Side-chain chemistry of a minibinder for a Phytophthora chromo domain-containing protein

A binder for this site has to cover exposed nonpolar side chains while accommodating the acidic groups and backbone atoms scattered among them. Shielding a greasy surface from water is favorable, but burying a polar group without a partner is costly. The target is a chromo domain-containing protein from Phytophthora, possibly just one domain of it, and the binder is a 68-residue minibinder with two helices. All structures and binding effects here are computed, not measured, and may be mistaken.

Target sequence: MHKRVQVARSEQTKQNQKTQRLARVANFDVGDYVLRSRVDQKHNDKLLVTWIGPYQIVGADEHSFRVQHLVTGAESDVHASRLKFYADASFEVTEEIREHVAAQGIVLTVAELKEHRWNSAKRCYEILVGWKGLEPIEDSWESLSSLYKDIPVMVRQYVAATSKVQLHVTLEQL

Starting binder sequence: SADDERMKLLVIRRFELLQQIIAVLGYVQQNGLGPDDPRYRRAMRRYRRLRRELVEVVEEFRRVKARQ

Here is the predicted structure of the unmutated complex.
């Protein structure tokens, strides 16, 4: 009986992993590092969301995950909608900083568009962005399409000042 | 495994550094500091140190992950 119960629990864990991967909206797996959201007290009916952690997913259910805090070891069940991936190996340091700055209500404004390049891995043009109030070491490469969506006037002005024909052609196709 | 435990420690340090970076940038923005202000220069020096450490932690995580 005892060994059969242990085998059943092991098989349940494997089945949970399969079900999680097949049914999950956010594609979380056991072993993933995550943050969880906490909705802080309202101010004038606006909710403040704080990302807390870090956690590791140690179990999965249909719509929730069991997470374990990496420092304290505390475990809890968290709905998938309250989780986001953290510490992905492919994640850029500048993008991670910018994402979390935005979550804290810190708004970064583009001060200058400096250079452009072709990113063959992403198959897109990128522009080197200088951020208002930050030093040049914080300049980041941002996709042409993303910048055009957010600051189209500045992007058109930058491209107009360049003699790179392919960049002009790419912009017209956006 | 030992690599798994090392990755966990790197994730912990990564989050700690991120929180400190956010605090420094929030200080600069909240006070409207510019490059001519000594407080700005001090804050940005701390920020650059923290960011360098964060890059190193992320690169080490990638190296450990790649061994798996």

Each variant is built on the running best and compared with it. Mutations are always in the binder, and residues named like Y33 belong to the target unless marked as the binder's.

The first variant changes R to T at position 51 and V to I at 55, and it is a poorer predicted binder. The arginine, in the second helix, lies across V93 and I97, hydrogen bonds to T94 and forms a salt bridge with E138. Threonine only grazes V93, while position 55 keeps its V93 contact. Lost reach at 51 is the likely cause, and the starting design stays.

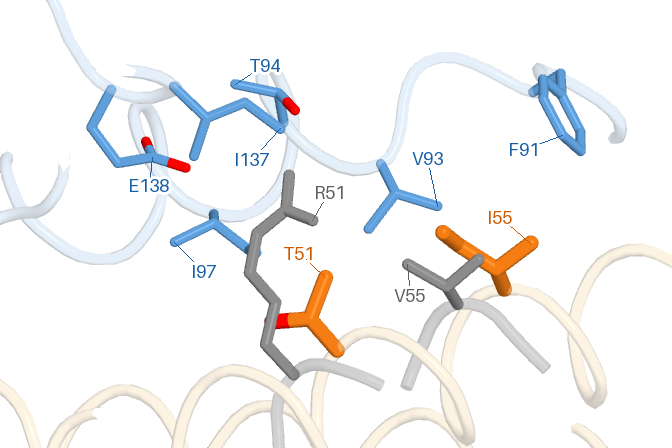
R to T at 51 and V to I at 55 near V93, T94, I97 and E138, with old side chains gray, new ones orange and target residues blue. Each close-up shows one of several predicted models, with close polar atoms joined by dashes; a bond that most other predictions lack is treated as absent in the text.

Changing D to E at position 4 leaves predicted affinity essentially unchanged. Either acid, near the start of the first helix, only brushes Y33. The mutation is not kept.

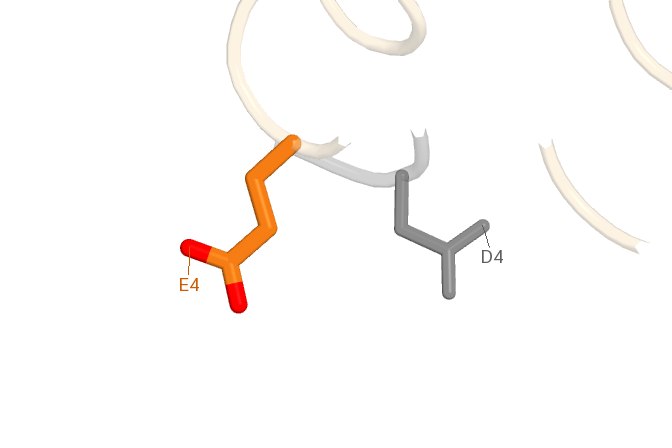
D to E at 4, with no target residue near enough to draw.

The next variant combines L to N at position 18, M to R at 44 and V to F at 55, and it outperforms the starting design in silico. Leucine 18, in the first helix, rests against Y86, E96, I97 and H100. Asparagine keeps the H100 contact and hydrogen bonds to E96. Arginine 44 makes a salt bridge with E135 where methionine has no lasting partner, and phenylalanine 55 stays on V93. The binder's Q19 also gains a hydrogen bond to H100. Better pairing with the target's acids plausibly helps, though no mutation can be credited alone. This becomes the running best.

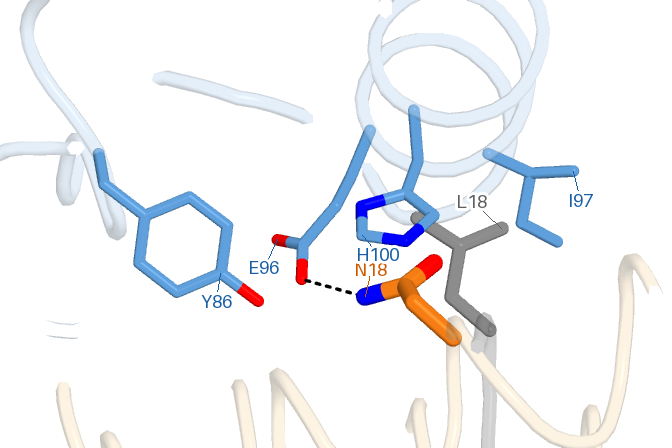
L to N at 18 among Y86, E96, I97 and H100.

Together, M to K at position 7, R to Q at 14 and N to D at 18 are predicted to destabilize the complex severely. Position 7 hardly reaches Y33 either way. Glutamine 14 gives up arginine's salt bridge with E96, aspartate 18 bonds to Y86 instead of E96, and the binder shifts. Removing a positive charge and adding a negative one beside E96 probably makes a poor electrostatic match. The variant is dropped.

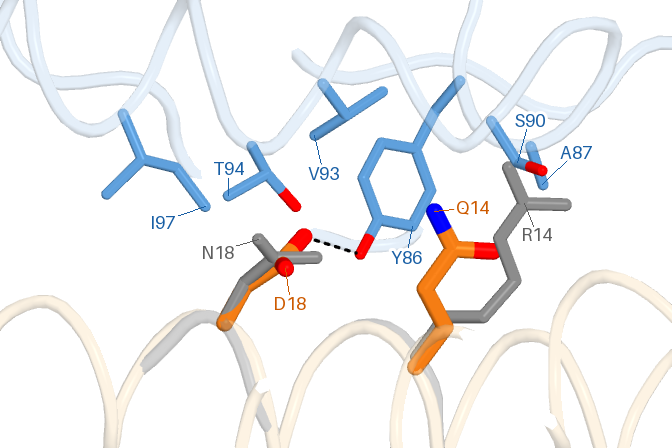
R to Q at 14 and N to D at 18 near Y86, A87, V93 and I97, with the old binder overlaid on the new pose.

With L to E at position 54, the predicted effect is strongly negative. Leucine covers V93 and I97 on a target helix, and with glutamate the binder cannot be placed reliably. A carboxylate would presumably lose its water here and find no partner. Leucine stays.

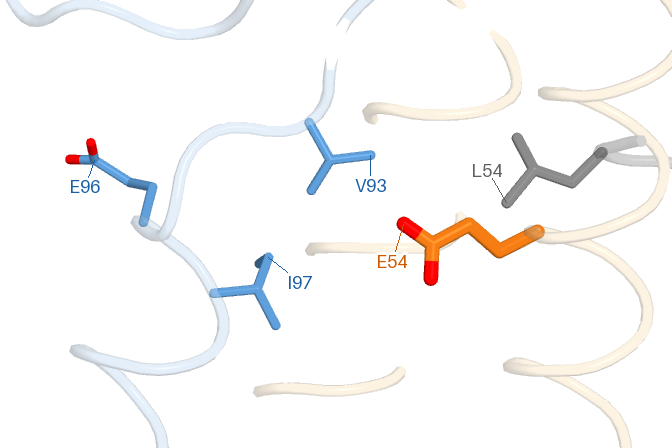
L to E at 54 beside V93, E96 and I97.

Pairing F to L at position 15 with R to Y at 51 gives a far poorer predicted binder, which is set aside. Phenylalanine nestles among L35, G53, P54, Y86 and H100. Leucine would fill less of that space, and tyrosine cannot replace arginine's charge at E138. No dependable model of the complex emerges, so the blame cannot be divided.

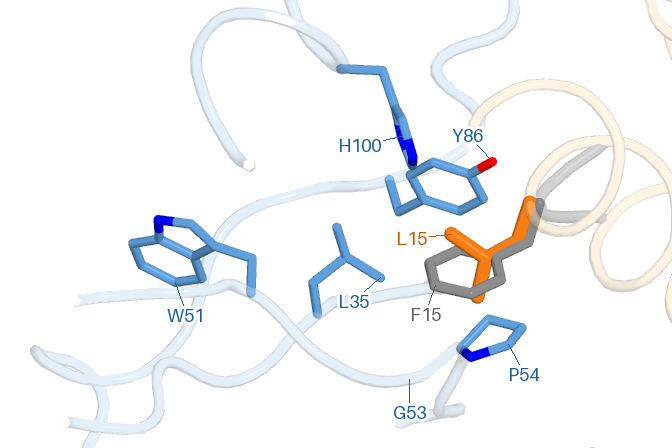
F to L at 15 near L35, G53, P54, Y86 and H100, with the variant overlaid on the earlier pose.

Predicted affinity is much lower with Q to L at position 19, F to W at 61 and K to I at 65. Leucine cannot make glutamine's hydrogen bond to H100, tryptophan leaves Y33 for the loop from A87 to A89, and isoleucine loses lysine's contact with A89. The binder's R14 also loses its bonds to that loop's backbone. Any of these losses could matter, and the running best stands.

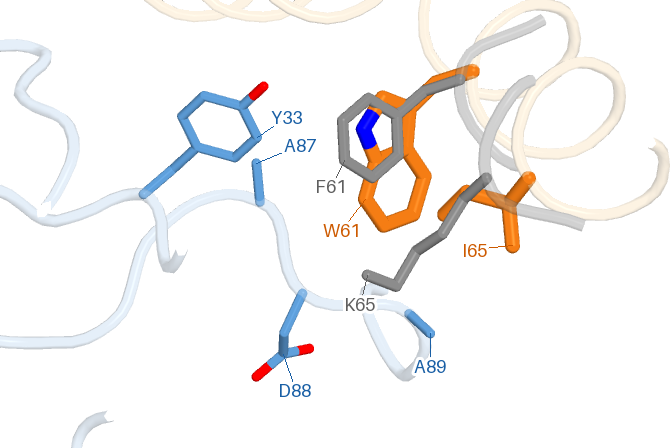
F to W at 61 and K to I at 65 near Y33, A87, D88 and A89.

A variant with I to L at position 12, F to Y at 61 and R to K at 62 underperforms in silico. Leucine trades L70 for P54 while keeping V71, and tyrosine holds A89 but loses Y33. Lysine retains the salt bridge with E92, but not arginine's hydrogen bonds to the backbone of A89 and F91. Similar side chains need not make the same contacts, and none of these is kept.

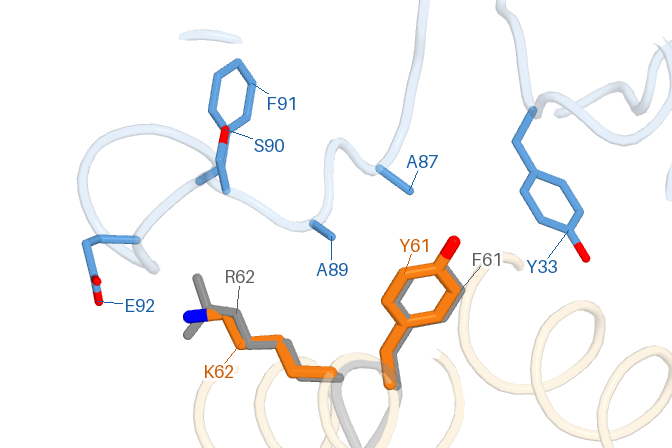
R to K at 62 and F to Y at 61 near Y33, A89, F91 and E92.

Next come N to E at position 18, L to Q at 25 and L to F at 54, with a large negative predicted effect. The binder shifts, and glutamate, like aspartate earlier, bonds to Y86 instead of E96. Glutamine loses leucine's fit against G133 and L134, and phenylalanine touches I97 but not V93. Charge repulsion and looser nonpolar packing may both contribute. The variant is discarded.

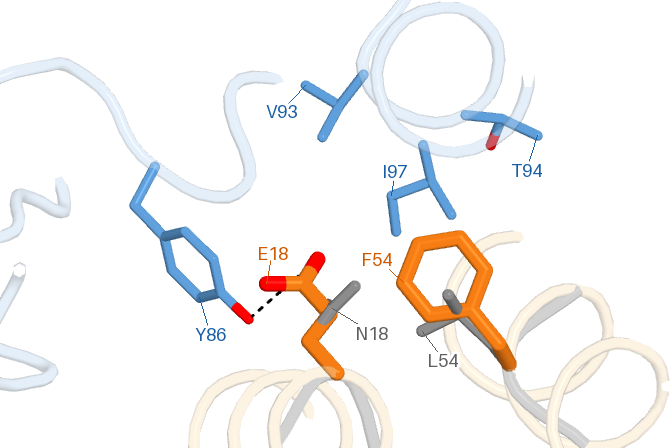
N to E at 18 and L to F at 54 near Y86, V93 and I97, with the old binder overlaid on the new pose.

Combining I to L at position 12, Q to M at 29 and Y to L at 40 is predicted to destabilize the complex greatly. Position 12 again exchanges L70 for P54, and position 40 is marginal in both forms. Methionine loses glutamine's hydrogen bond to the T109 backbone and only skims L108, while the binder's Y47 and R48 lose contact with E135. This end of the interface appears to loosen, and the running best is retained.

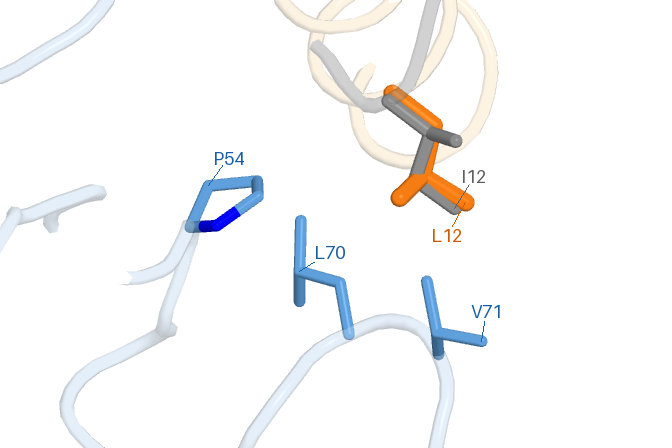
I to L at 12 beside P54, L70 and V71.

For L to Y at position 25 with R to G at 44, predicted affinity is lower. Tyrosine touches V101 and L134 and adds a hydrogen bond to E138, but glycine forfeits the E135 salt bridge. Glycine also tends to weaken helices, so its costs may mask any benefit from tyrosine. Neither is carried forward.

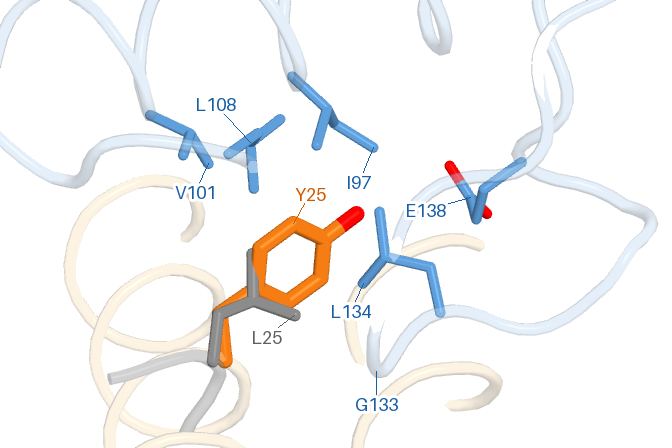
L to Y at 25 among V101, G133, L134 and E138.

The combination of R to E at position 14, L to V at 33 and F to L at 55 underperforms badly in silico and is dropped. Its placement on the target is too uncertain to read. Previously, position 33, in the binder's loop, only skirts K132, and position 55 meets V93. The charge reversal is the leading suspect, since it would put an acid where arginine pairs with E96.

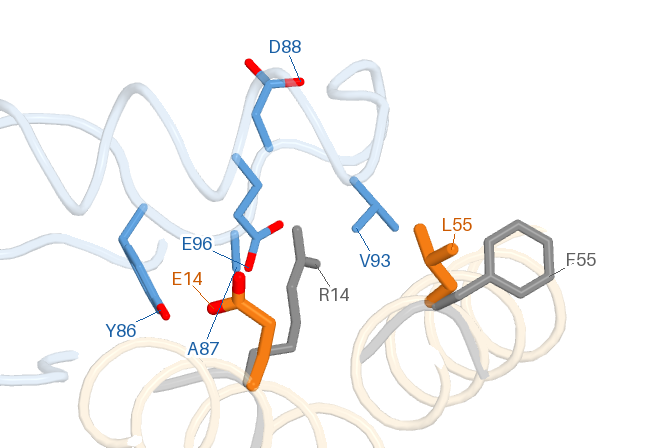
R to E at 14 and F to L at 55 near A87, D88, V93 and E96, with the variant overlaid on the earlier pose.

Changing G to Q at position 26 is predicted to stabilize the complex. Glycine makes no persistent contact, whereas glutamine reaches I106. Replacing a glycine may also steady the first helix. This variant becomes the running best.

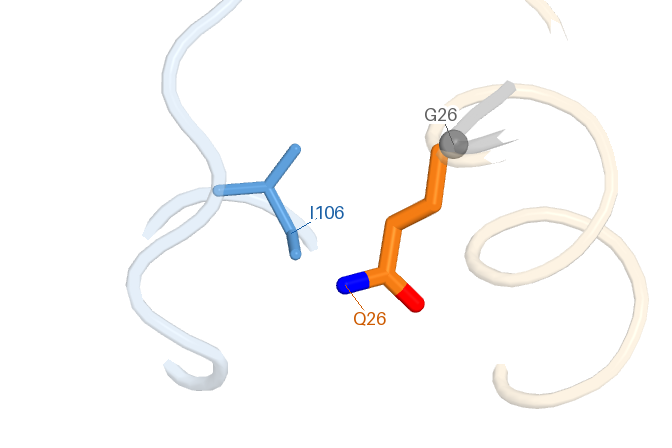
G to Q at 26 beside I106.

With N to A at position 18, L to Q at 54 and V to D at 58, predicted affinity is far lower. Alanine cannot hydrogen bond to E96, and polar groups replace two side chains that cover V93. The binder finds no convincing placement, as with glutamate at 54, which suggests that this patch needs nonpolar cover. The variant is rejected.

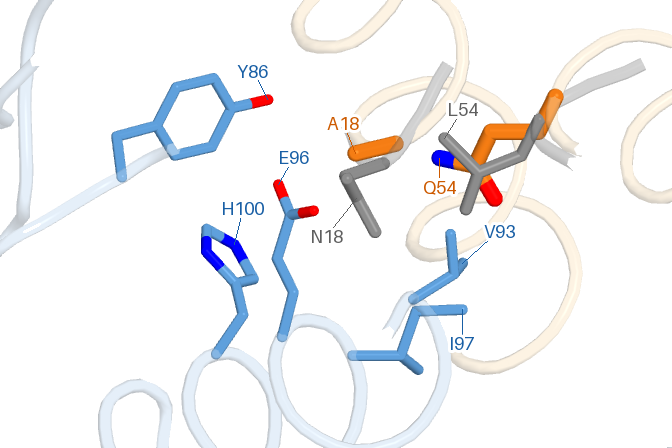
L to Q at 54 and N to A at 18 near V93, E96, I97 and H100.

Changing Q to E at position 30 and V to I at 58 yields a better predicted binder. Position 30 has no regular target contact in either form. Isoleucine keeps V93 and extends to E96, and the binder's N18 gains a hydrogen bond to Y86. Fuller packing may explain the gain, despite the binder's E59 now lying near the like-charged E92, but the two mutations are not tested separately. Both enter the running best.

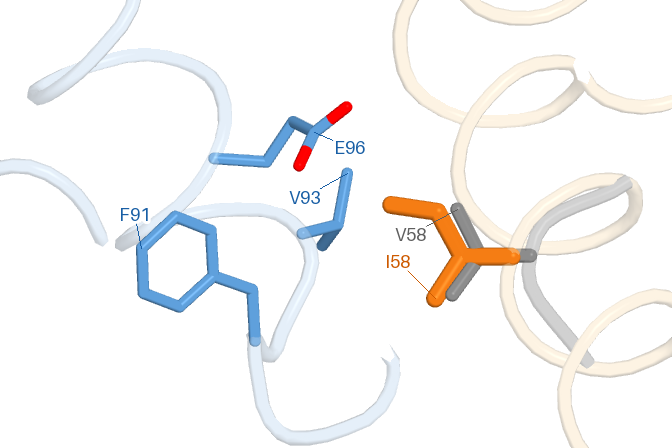
V to I at 58 near F91, V93 and E96.

The predicted effect of V to N at position 11 with R to K at 62 is negative. Valine fits among Y33, P54, L70, Y86 and A87, whereas asparagine keeps only Y33. Lysine pairs with E92 and bonds to the F91 backbone but loses the bond to A89. Vacating the nonpolar pocket is probably the larger cost, and neither mutation is kept.

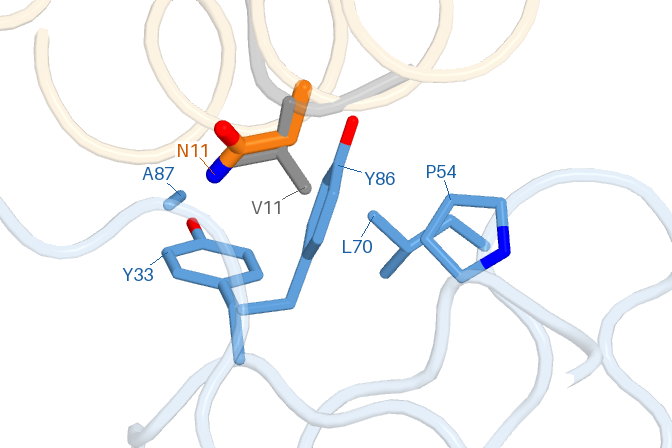
V to N at 11 among Y33, P54, L70, Y86 and A87.

On its own, R to I at position 51 lowers predicted affinity. Isoleucine preserves contact with V93 and I97 but loses the bonds to T94 and E138, and the binder's R44 picks up E138 instead. Nonpolar contact alone seems insufficient here, in line with the threonine and tyrosine variants. Arginine stays.

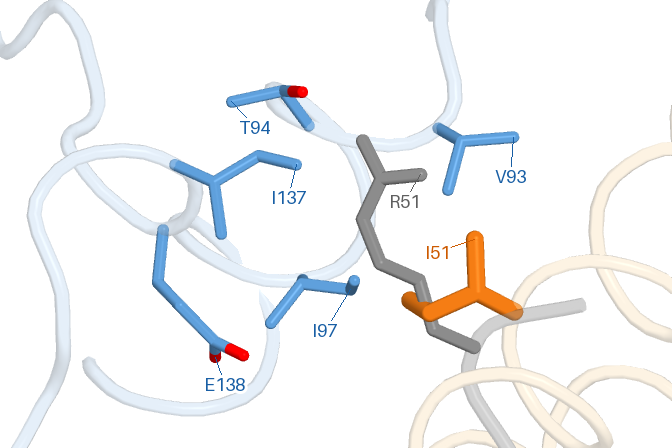
R to I at 51 near V93, T94, I97 and E138.

Changing F to K at position 61 is predicted to destabilize the complex. Lysine gains a hydrogen bond to the A87 backbone but gives up Y33 and A89, and the binder's K65 also leaves A89. Tryptophan and tyrosine lose Y33 too, suggesting that phenylalanine's particular fit matters. The mutation is not adopted.

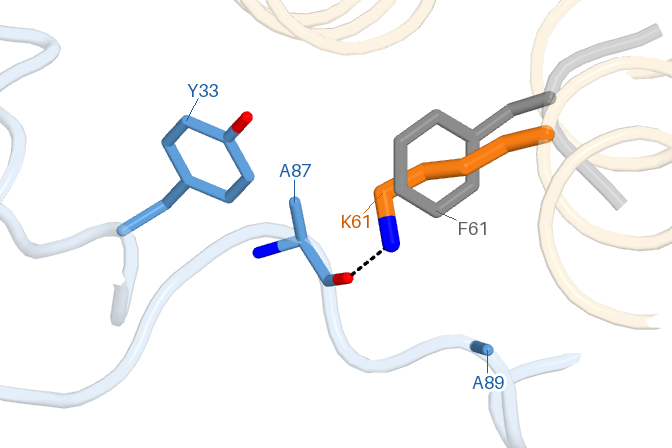
F to K at 61 near Y33, A87 and A89.

The best design overall carries L to N at 18, G to Q at 26, Q to E at 30, M to R at 44, V to F at 55 and V to I at 58. It is a far better predicted binder than the start, and its interface is modelled with confidence.

Final binder sequence: SADDERMKLLVIRRFELNQQIIAVLQYVQENGLGPDDPRYRRARRRYRRLRRELFEVIEEFRRVKARQ

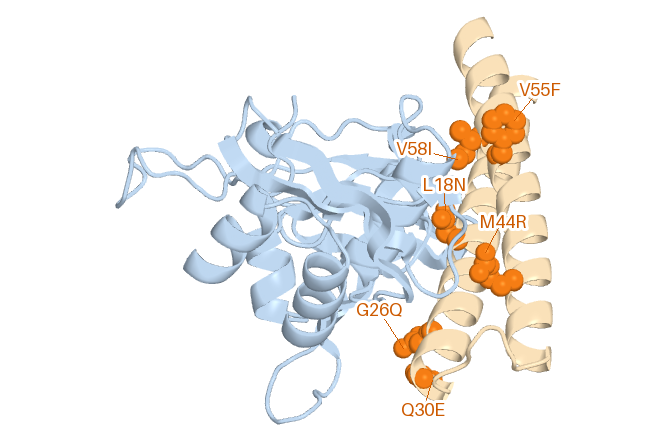
The final complex, with the target pale blue, the binder pale orange and side chains that differ from the start as orange spheres.

The predictions favor close-fitting nonpolar side chains on two target patches. The binder's V11, I12, F15 and F61 cover the surface around Y33, P54, L70 and Y86, while its L54, F55 and I58 gather around V93. Around these patches, they favor arginines at binder positions 14, 44 and 51 to pair with E96, E135 and E138, and at 62 to bond with the target backbone. Neutral amides suit positions 18, 19 and 29, and glutamine is preferred to glycine at 26. Many of these preferences are inferred from combined mutations, and the single changes at 26, 51, 54 and 61 give the most direct evidence. The choices to avoid are acids at 14 or 18 beside E96, polar groups at 11, 54 or 58, and replacements that give up the polar reach of arginine at 51 or the fit of phenylalanine at 61.